The starting design is a 63-residue helical minibinder against GlbO, a group 2 truncated hemoglobin from Pseudonocardiaceae.

Target sequence: MTSPENFYEAVGGYETFHRIVARFYEEVADDAILRPLYPEEDLGPAEERFRLFLMQYWGGPHTYSEQRGHPRLRMRHAPFVIGPVERDAWLRCMRVAVDSVDLTPEHRDQLWAYLEMAAHSLMNAWA

Starting design: SIFEERLDEAEEALKNADYFRAGTALLAFFLLSEMASGEDPTDEEFERFARLFEEFQEKWENQ

All structures and outcomes described here are computed predictions, with no experiment behind them. The binder's second helix lays Phe20, Leu27, Phe30 and Leu31 against a largely hydrophobic surface that includes target Phe50, Phe53, Trp90 and Tyr114. A loop follows, and the third helix then sets the binder's Phe53, Phe56 and Trp60 around target Tyr57. Each variant is compared with the template, the best design up to that point. Residues belong to the binder unless marked as the target's.

What happens with methionine in place of Phe20 and isoleucine in place of Thr24? Both original residues rest on target Tyr114 and Met117, and Phe20 also meets target Ala113. Predicted affinity is about the same, and the template stays. Ile24 adds target Ala118, while Met20 only grazes the surface, so a gain and a loss may cancel.

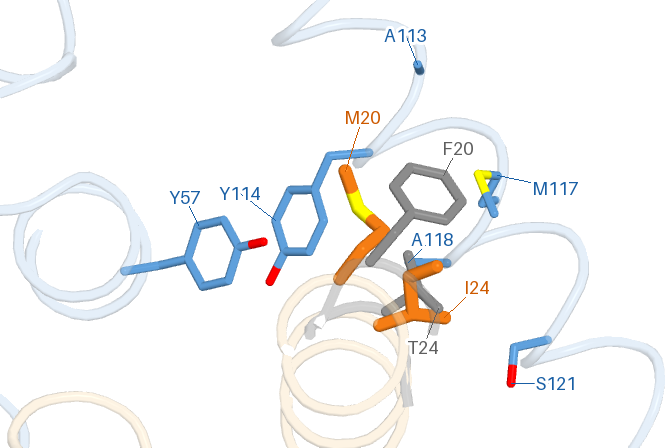
Methionine in place of Phe20 and isoleucine in place of Thr24, with old side chains gray, new ones orange, and target residues, including Tyr114 and Met117, blue. Dashes in these pictures mark polar contacts in a single prediction; only those that persist from model to model count as bonds in the text.

What about lysine in place of Asp43 and arginine in place of Glu61? In the third helix, Asp43 has no lasting contact and Glu61 just brushes target His62. The calculation shows no preference, and neither mutation is kept. Arg61 hydrogen-bonds to the backbone of target Tyr57 and Trp58, while Lys43 finds no partner. Such bonds may do little more than replace bonds to water.

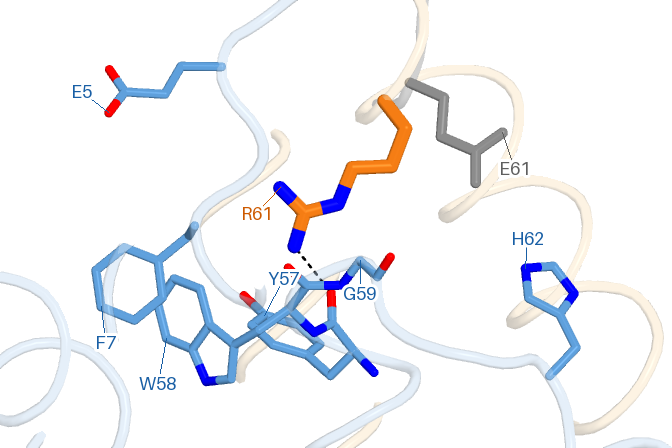
Arginine in place of Glu61, near target Tyr57, Trp58 and His62.

How do valine in place of Ser37 and tryptophan in place of Phe46 fare? Ser37, in the loop, skims target Phe80 and Ile82, and Phe46, in the third helix, skims target His70. The pair is predicted to strengthen binding and enters the template. Val37 now sits against target Ile82, which Met35 gives up, and Trp46 against target His70. Closer nonpolar packing is the likely reason, though the two contributions cannot be separated.

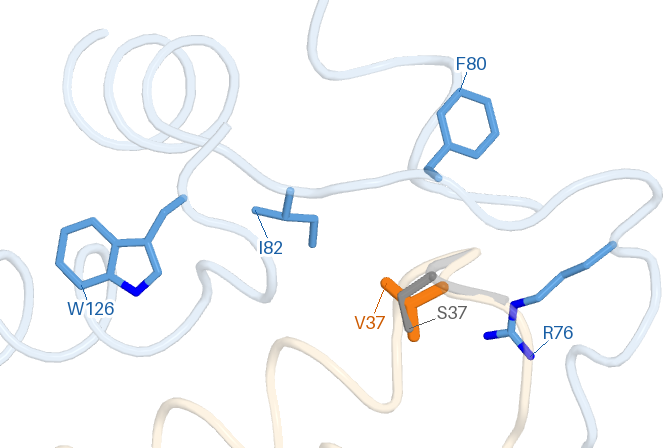
Valine in place of Ser37, near target Phe80 and Ile82.

What does alanine in place of Phe56 do? The original ring leans on target Tyr57. Predicted affinity hardly moves, and Phe56 is retained. Ala56 makes no steady contact, while backbone hydrogen bonds from the second helix rearrange around target Tyr57 and Tyr114. The ring seems dispensable here, perhaps because its neighbors adjust.

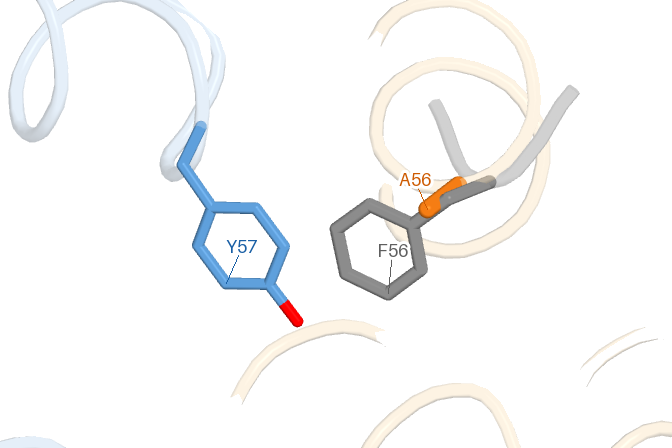
Alanine in place of Phe56, beside target Tyr57.

And glutamate in place of Arg6? This first-helix arginine hydrogen-bonds to the backbone of target Ser121 and Met123. The calculation rates the variant level with the template, which stands. Glu6 still bonds to target Ser121, suggesting that the sign of the charge matters little here.

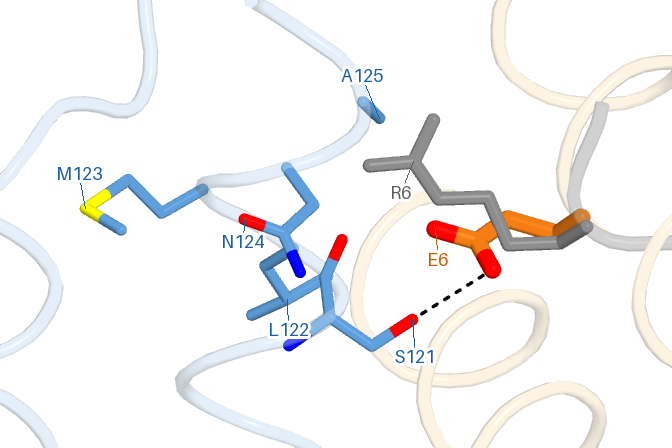
Glutamate in place of Arg6, near target Ser121 and Met123.

What comes of phenylalanine in place of Leu27 and leucine in place of Trp46? Leu27 nestles among target Phe53, Tyr57, Leu115 and Ala118, and Trp46 lies on target His70. Predicted affinity decreases, so both mutations are dropped. Phe27 keeps leucine's partners and adds target Phe50 and Leu54, while Leu46 meets target Gly69 instead of the histidine. The larger residue may crowd its pocket, the smaller may give up useful packing, or both.

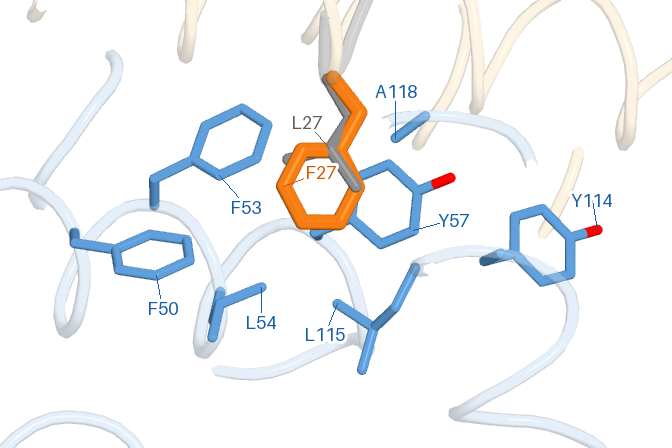
Phenylalanine in place of Leu27, among target Phe50, Phe53, Leu54 and Leu115.

What is the effect of tyrosine in place of Phe30 and glutamine in place of Asp40? Phe30 touches target Arg49, Phe50, Phe53 and Tyr64. Asp40, in the loop, contacts target Arg72 and Leu73 and forms salt bridges with target Arg74 and Arg76. This variant is favored by the calculation and becomes the template. Tyr30 preserves the ring's contacts and adds hydrogen bonds to the backbone of target Arg49 and Phe50. Gln40 loses the salt bridges but lies against target Leu73, still bonded to its backbone. The new hydroxyl plausibly anchors the ring, although neither mutation is tried alone.

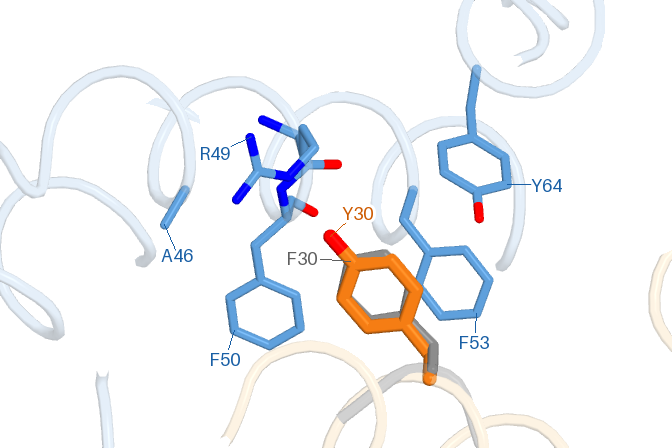
Tyrosine in place of Phe30, among target Arg49, Phe50, Phe53 and Tyr64.

How does leucine in place of Gln57 compare? This third-helix glutamine rests on target Gln56 and hydrogen-bonds to its side chain and backbone. Predicted affinity increases, and the mutation is carried forward. Leu57 cannot make those bonds, but it covers both target Gln56 and target Tyr57. Burying nonpolar surface beside the aromatic ring appears to be worth more than the polar pairing.

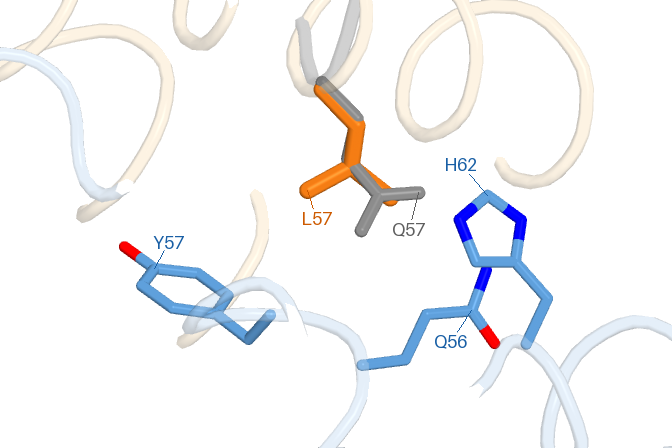
Leucine in place of Gln57, beside target Gln56 and Tyr57.

What about lysine in place of Glu54? The glutamate, also in the third helix, has no regular partner on the target. Predicted binding is essentially unchanged, and Glu54 remains. Lys54 finds no partner either, which probably explains why reversing the charge does so little.

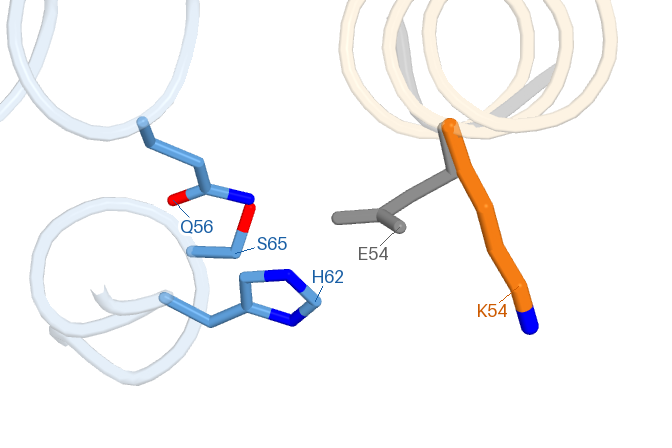
Lysine in place of Glu54, with target Gln56, His62 and Ser65.

What follows from tyrosine in place of Phe20 and arginine in place of Phe56? Phe20 covers target Ala113, Tyr114 and Met117, and Phe56 adjoins target Tyr57. The combination is predicted to weaken binding and is set aside. Tyr20 adds a hydrogen bond to the backbone of target Ala113, and Arg56 bonds to target Tyr114, but neither Arg56 nor Trp60 now rests on target Tyr57. Since alanine is tolerated at position 56, the cost may come from bringing a long, charged side chain into an aromatic cluster.

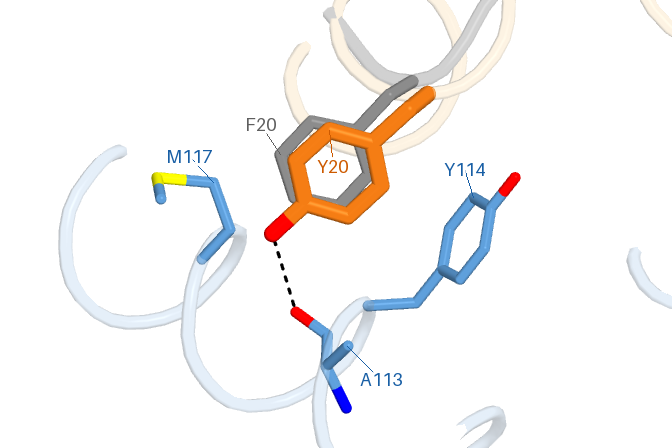
Tyrosine in place of Phe20, near target Ala113, Tyr114 and Met117.

How about phenylalanine in place of Leu31 and asparagine in place of Glu34? Leu31 fits among target Phe50, Trp90 and Leu122. Glu34, a helical turn along, forms a salt bridge with target Arg49 but also lies near the like charge of target Glu40. The calculation disfavors this variant, and the template holds. Phe31 additionally reaches target Leu115 and Ala118, Asn34 loses the salt bridge, and Leu27 and Tyr30 each shed contacts. The bulky ring may displace its neighbors, and the missing charge pair may also matter.

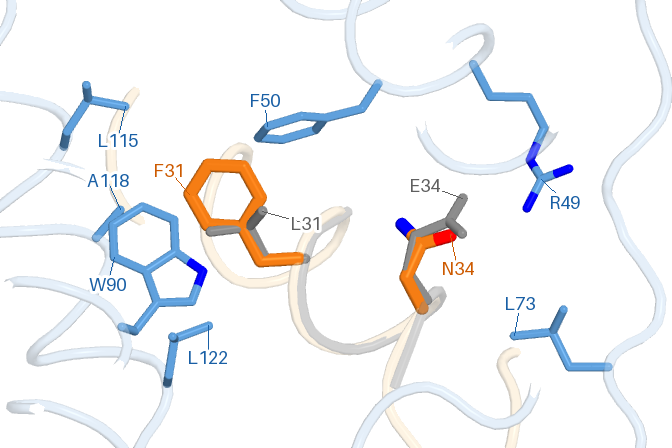
Phenylalanine in place of Leu31 and asparagine in place of Glu34, with target Arg49, Phe50, Trp90 and Leu122.

What do glutamine in place of Glu34 and serine in place of Phe53 bring? Glu34 pairs with target Arg49, while the binder's Phe53 is surrounded by target Phe53, Gln56, Tyr57 and Tyr64. Predicted affinity decreases sharply, and neither mutation is adopted. Gln34 manages a hydrogen bond to target Arg49, but Ser53 has no stable contact, and Gly23 and Leu27 both lose hold of target Tyr57. An emptied aromatic site is a likely cause, though the lost salt bridge may share the blame.

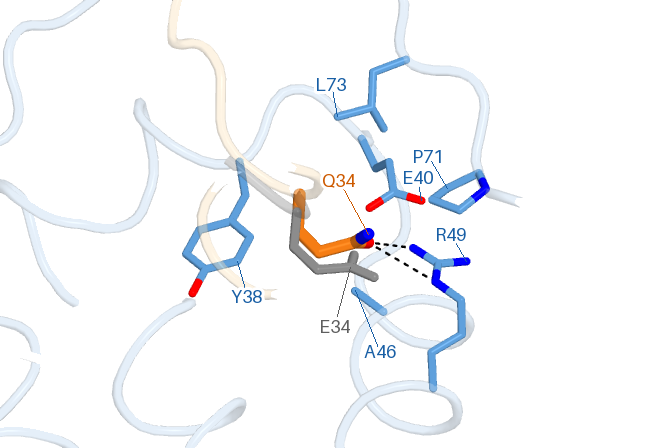
Glutamine in place of Glu34, near target Glu40 and Arg49.

What happens with tryptophan in place of Phe53 and valine in place of Phe56? Both original rings touch target Tyr57, and the first also meets target Phe53, Gln56 and Tyr64. The pair is predicted to weaken binding greatly and is discarded. Trp53 keeps those partners and hydrogen-bonds to target Ser65, Val56 scarcely reaches target Tyr57, and Leu27 loses target Leu115. These contacts do not explain so large a drop. Given the tolerance for alanine at position 56, a strained fit of the tryptophan is one possibility.

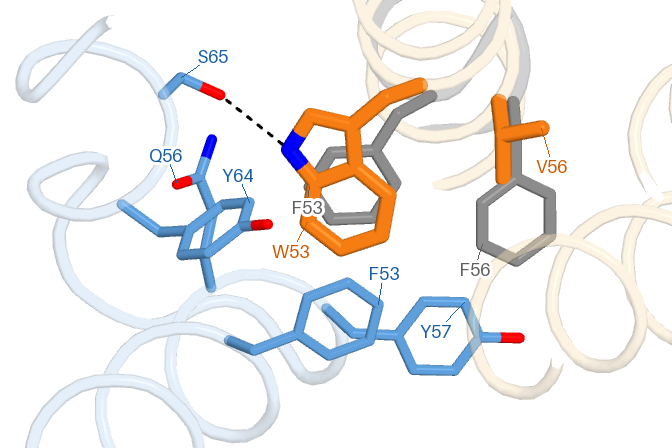
Tryptophan in place of Phe53 and valine in place of Phe56, with target Phe53, Tyr57, Tyr64 and Ser65.

What does tyrosine in place of Phe20 do alone? The template's ring lies across target Ala113, Tyr114 and Met117. The calculation is indifferent, so Phe20 stays. Tyr20 retains that packing and again bonds to the backbone of target Ala113, with no evident benefit. This points to Arg56 as the likely liability in the earlier pairing.

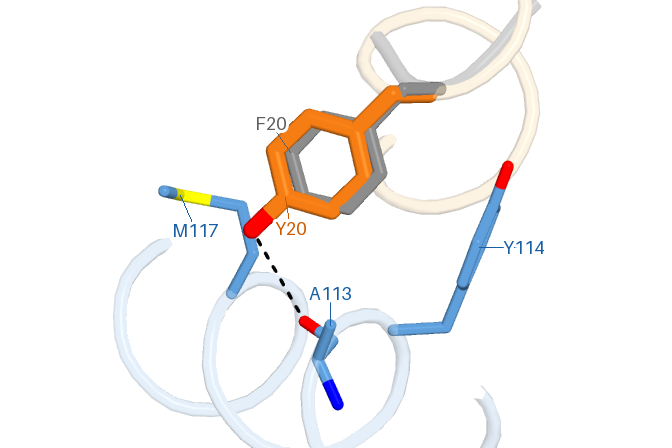
Tyrosine in place of Phe20, beside target Ala113, Tyr114 and Met117.

And tyrosine in place of Phe20 together with arginine in place of Ala36? Phe20 has the partners just described, and Ala36, in the loop, shares a backbone hydrogen bond with target Leu37. Predicted affinity stays about level, leaving the template as it is. Tyr20 behaves as before. Arg36 spreads over target Leu37, Pro39 and Phe80 and gains bonds to target Pro36, His77 and Phe80, while Gln40 loses its bond to target Leu73. That loss and the cost of immobilizing a flexible side chain may offset the gains.

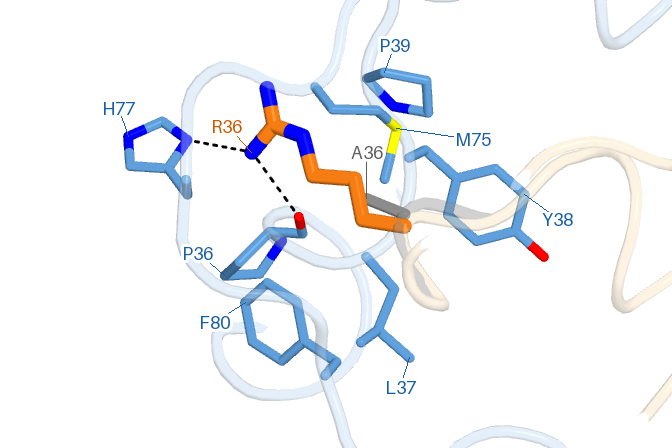
Arginine in place of Ala36, near target Pro36, Leu37, His77 and Phe80.

How do glutamate in place of Gln40 and arginine in place of Trp60 fare? Gln40 holds target Leu73, and Trp60 sits against target Tyr57, Trp58 and Tyr114. The variant is disfavored by the calculation and goes no further. Glu40 makes only glancing contact. Arg60 exchanges the aromatic packing for a contact with target Pro4 and a bond to the backbone of target Tyr57, and Leu27 loses some packing too. Breaking up the aromatic cluster is a plausible cause, though Glu40 may contribute.

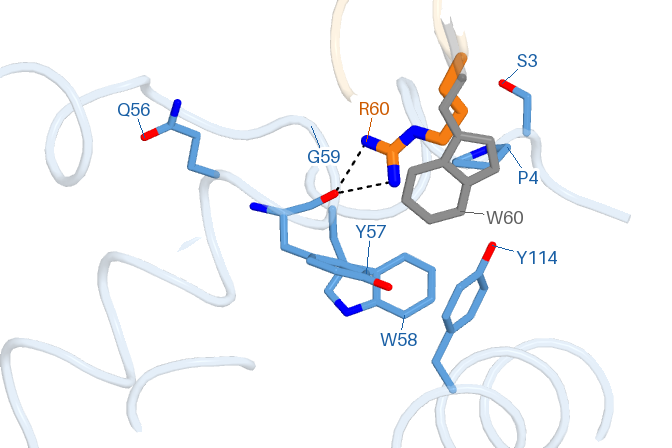
Arginine in place of Trp60, with target Pro4, Tyr57, Trp58 and Tyr114.

What about phenylalanine in place of Gln40? The glutamine lies against target Leu73 and bonds to its backbone. Predicted binding is much the same, and Gln40 is kept. Phe40 only brushes target Leu73 and Met75, while Trp46 picks up target Pro71. The glutamine's hydrogen bond therefore seems not to be essential.

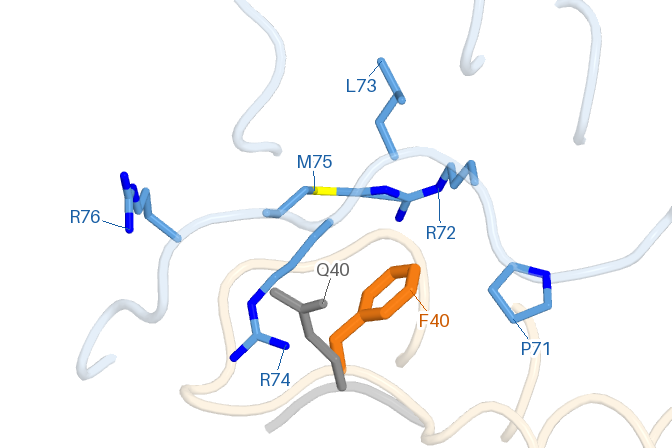
Phenylalanine in place of Gln40, near target Pro71, Leu73 and Met75.

Which design comes out best overall? It has tyrosine in place of Phe30, valine in place of Ser37, glutamine in place of Asp40, tryptophan in place of Phe46 and leucine in place of Gln57. The calculation strongly favors it over the starting design, and its interface is modelled with confidence.

Final design: SIFEERLDEAEEALKNADYFRAGTALLAFYLLSEMAVGEQPTDEEWERFARLFEEFLEKWENQ

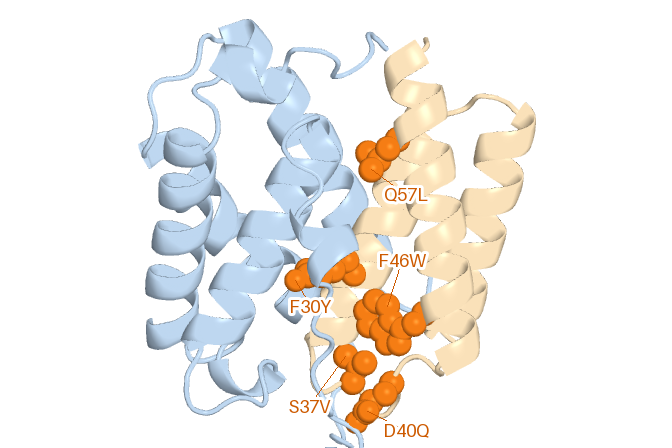
The final complex, with the target pale blue, the binder pale orange, and side chains that differ from the start as orange spheres.

So what does this target want from a binder? The predictions favor a closely fitted hydrophobic core: leucines at binder positions 27 and 31, and phenylalanine at 53, leucine at 57 and tryptophan at 60 around target Tyr57. They also favor designs with tyrosine at 30 bonding to the target's backbone, glutamate at 34 facing target Arg49, valine at 37 on target Ile82 and tryptophan at 46 on target His70. At position 40, uncharged glutamine and phenylalanine serve about equally. Only the gain from Leu57 is isolated; the other preferences are inferred from paired mutations.

Positions 6 and 54 tolerate charge reversal, and added hydrogen bonds from 20, 36 or 61 bring no net predicted gain in these variants. The calculation disfavors variants that enlarge the residues at 27, 31 or 53, shrink those at 46 or 53, remove the charge at 34, or put arginine among the aromatic rings at 56 or 60.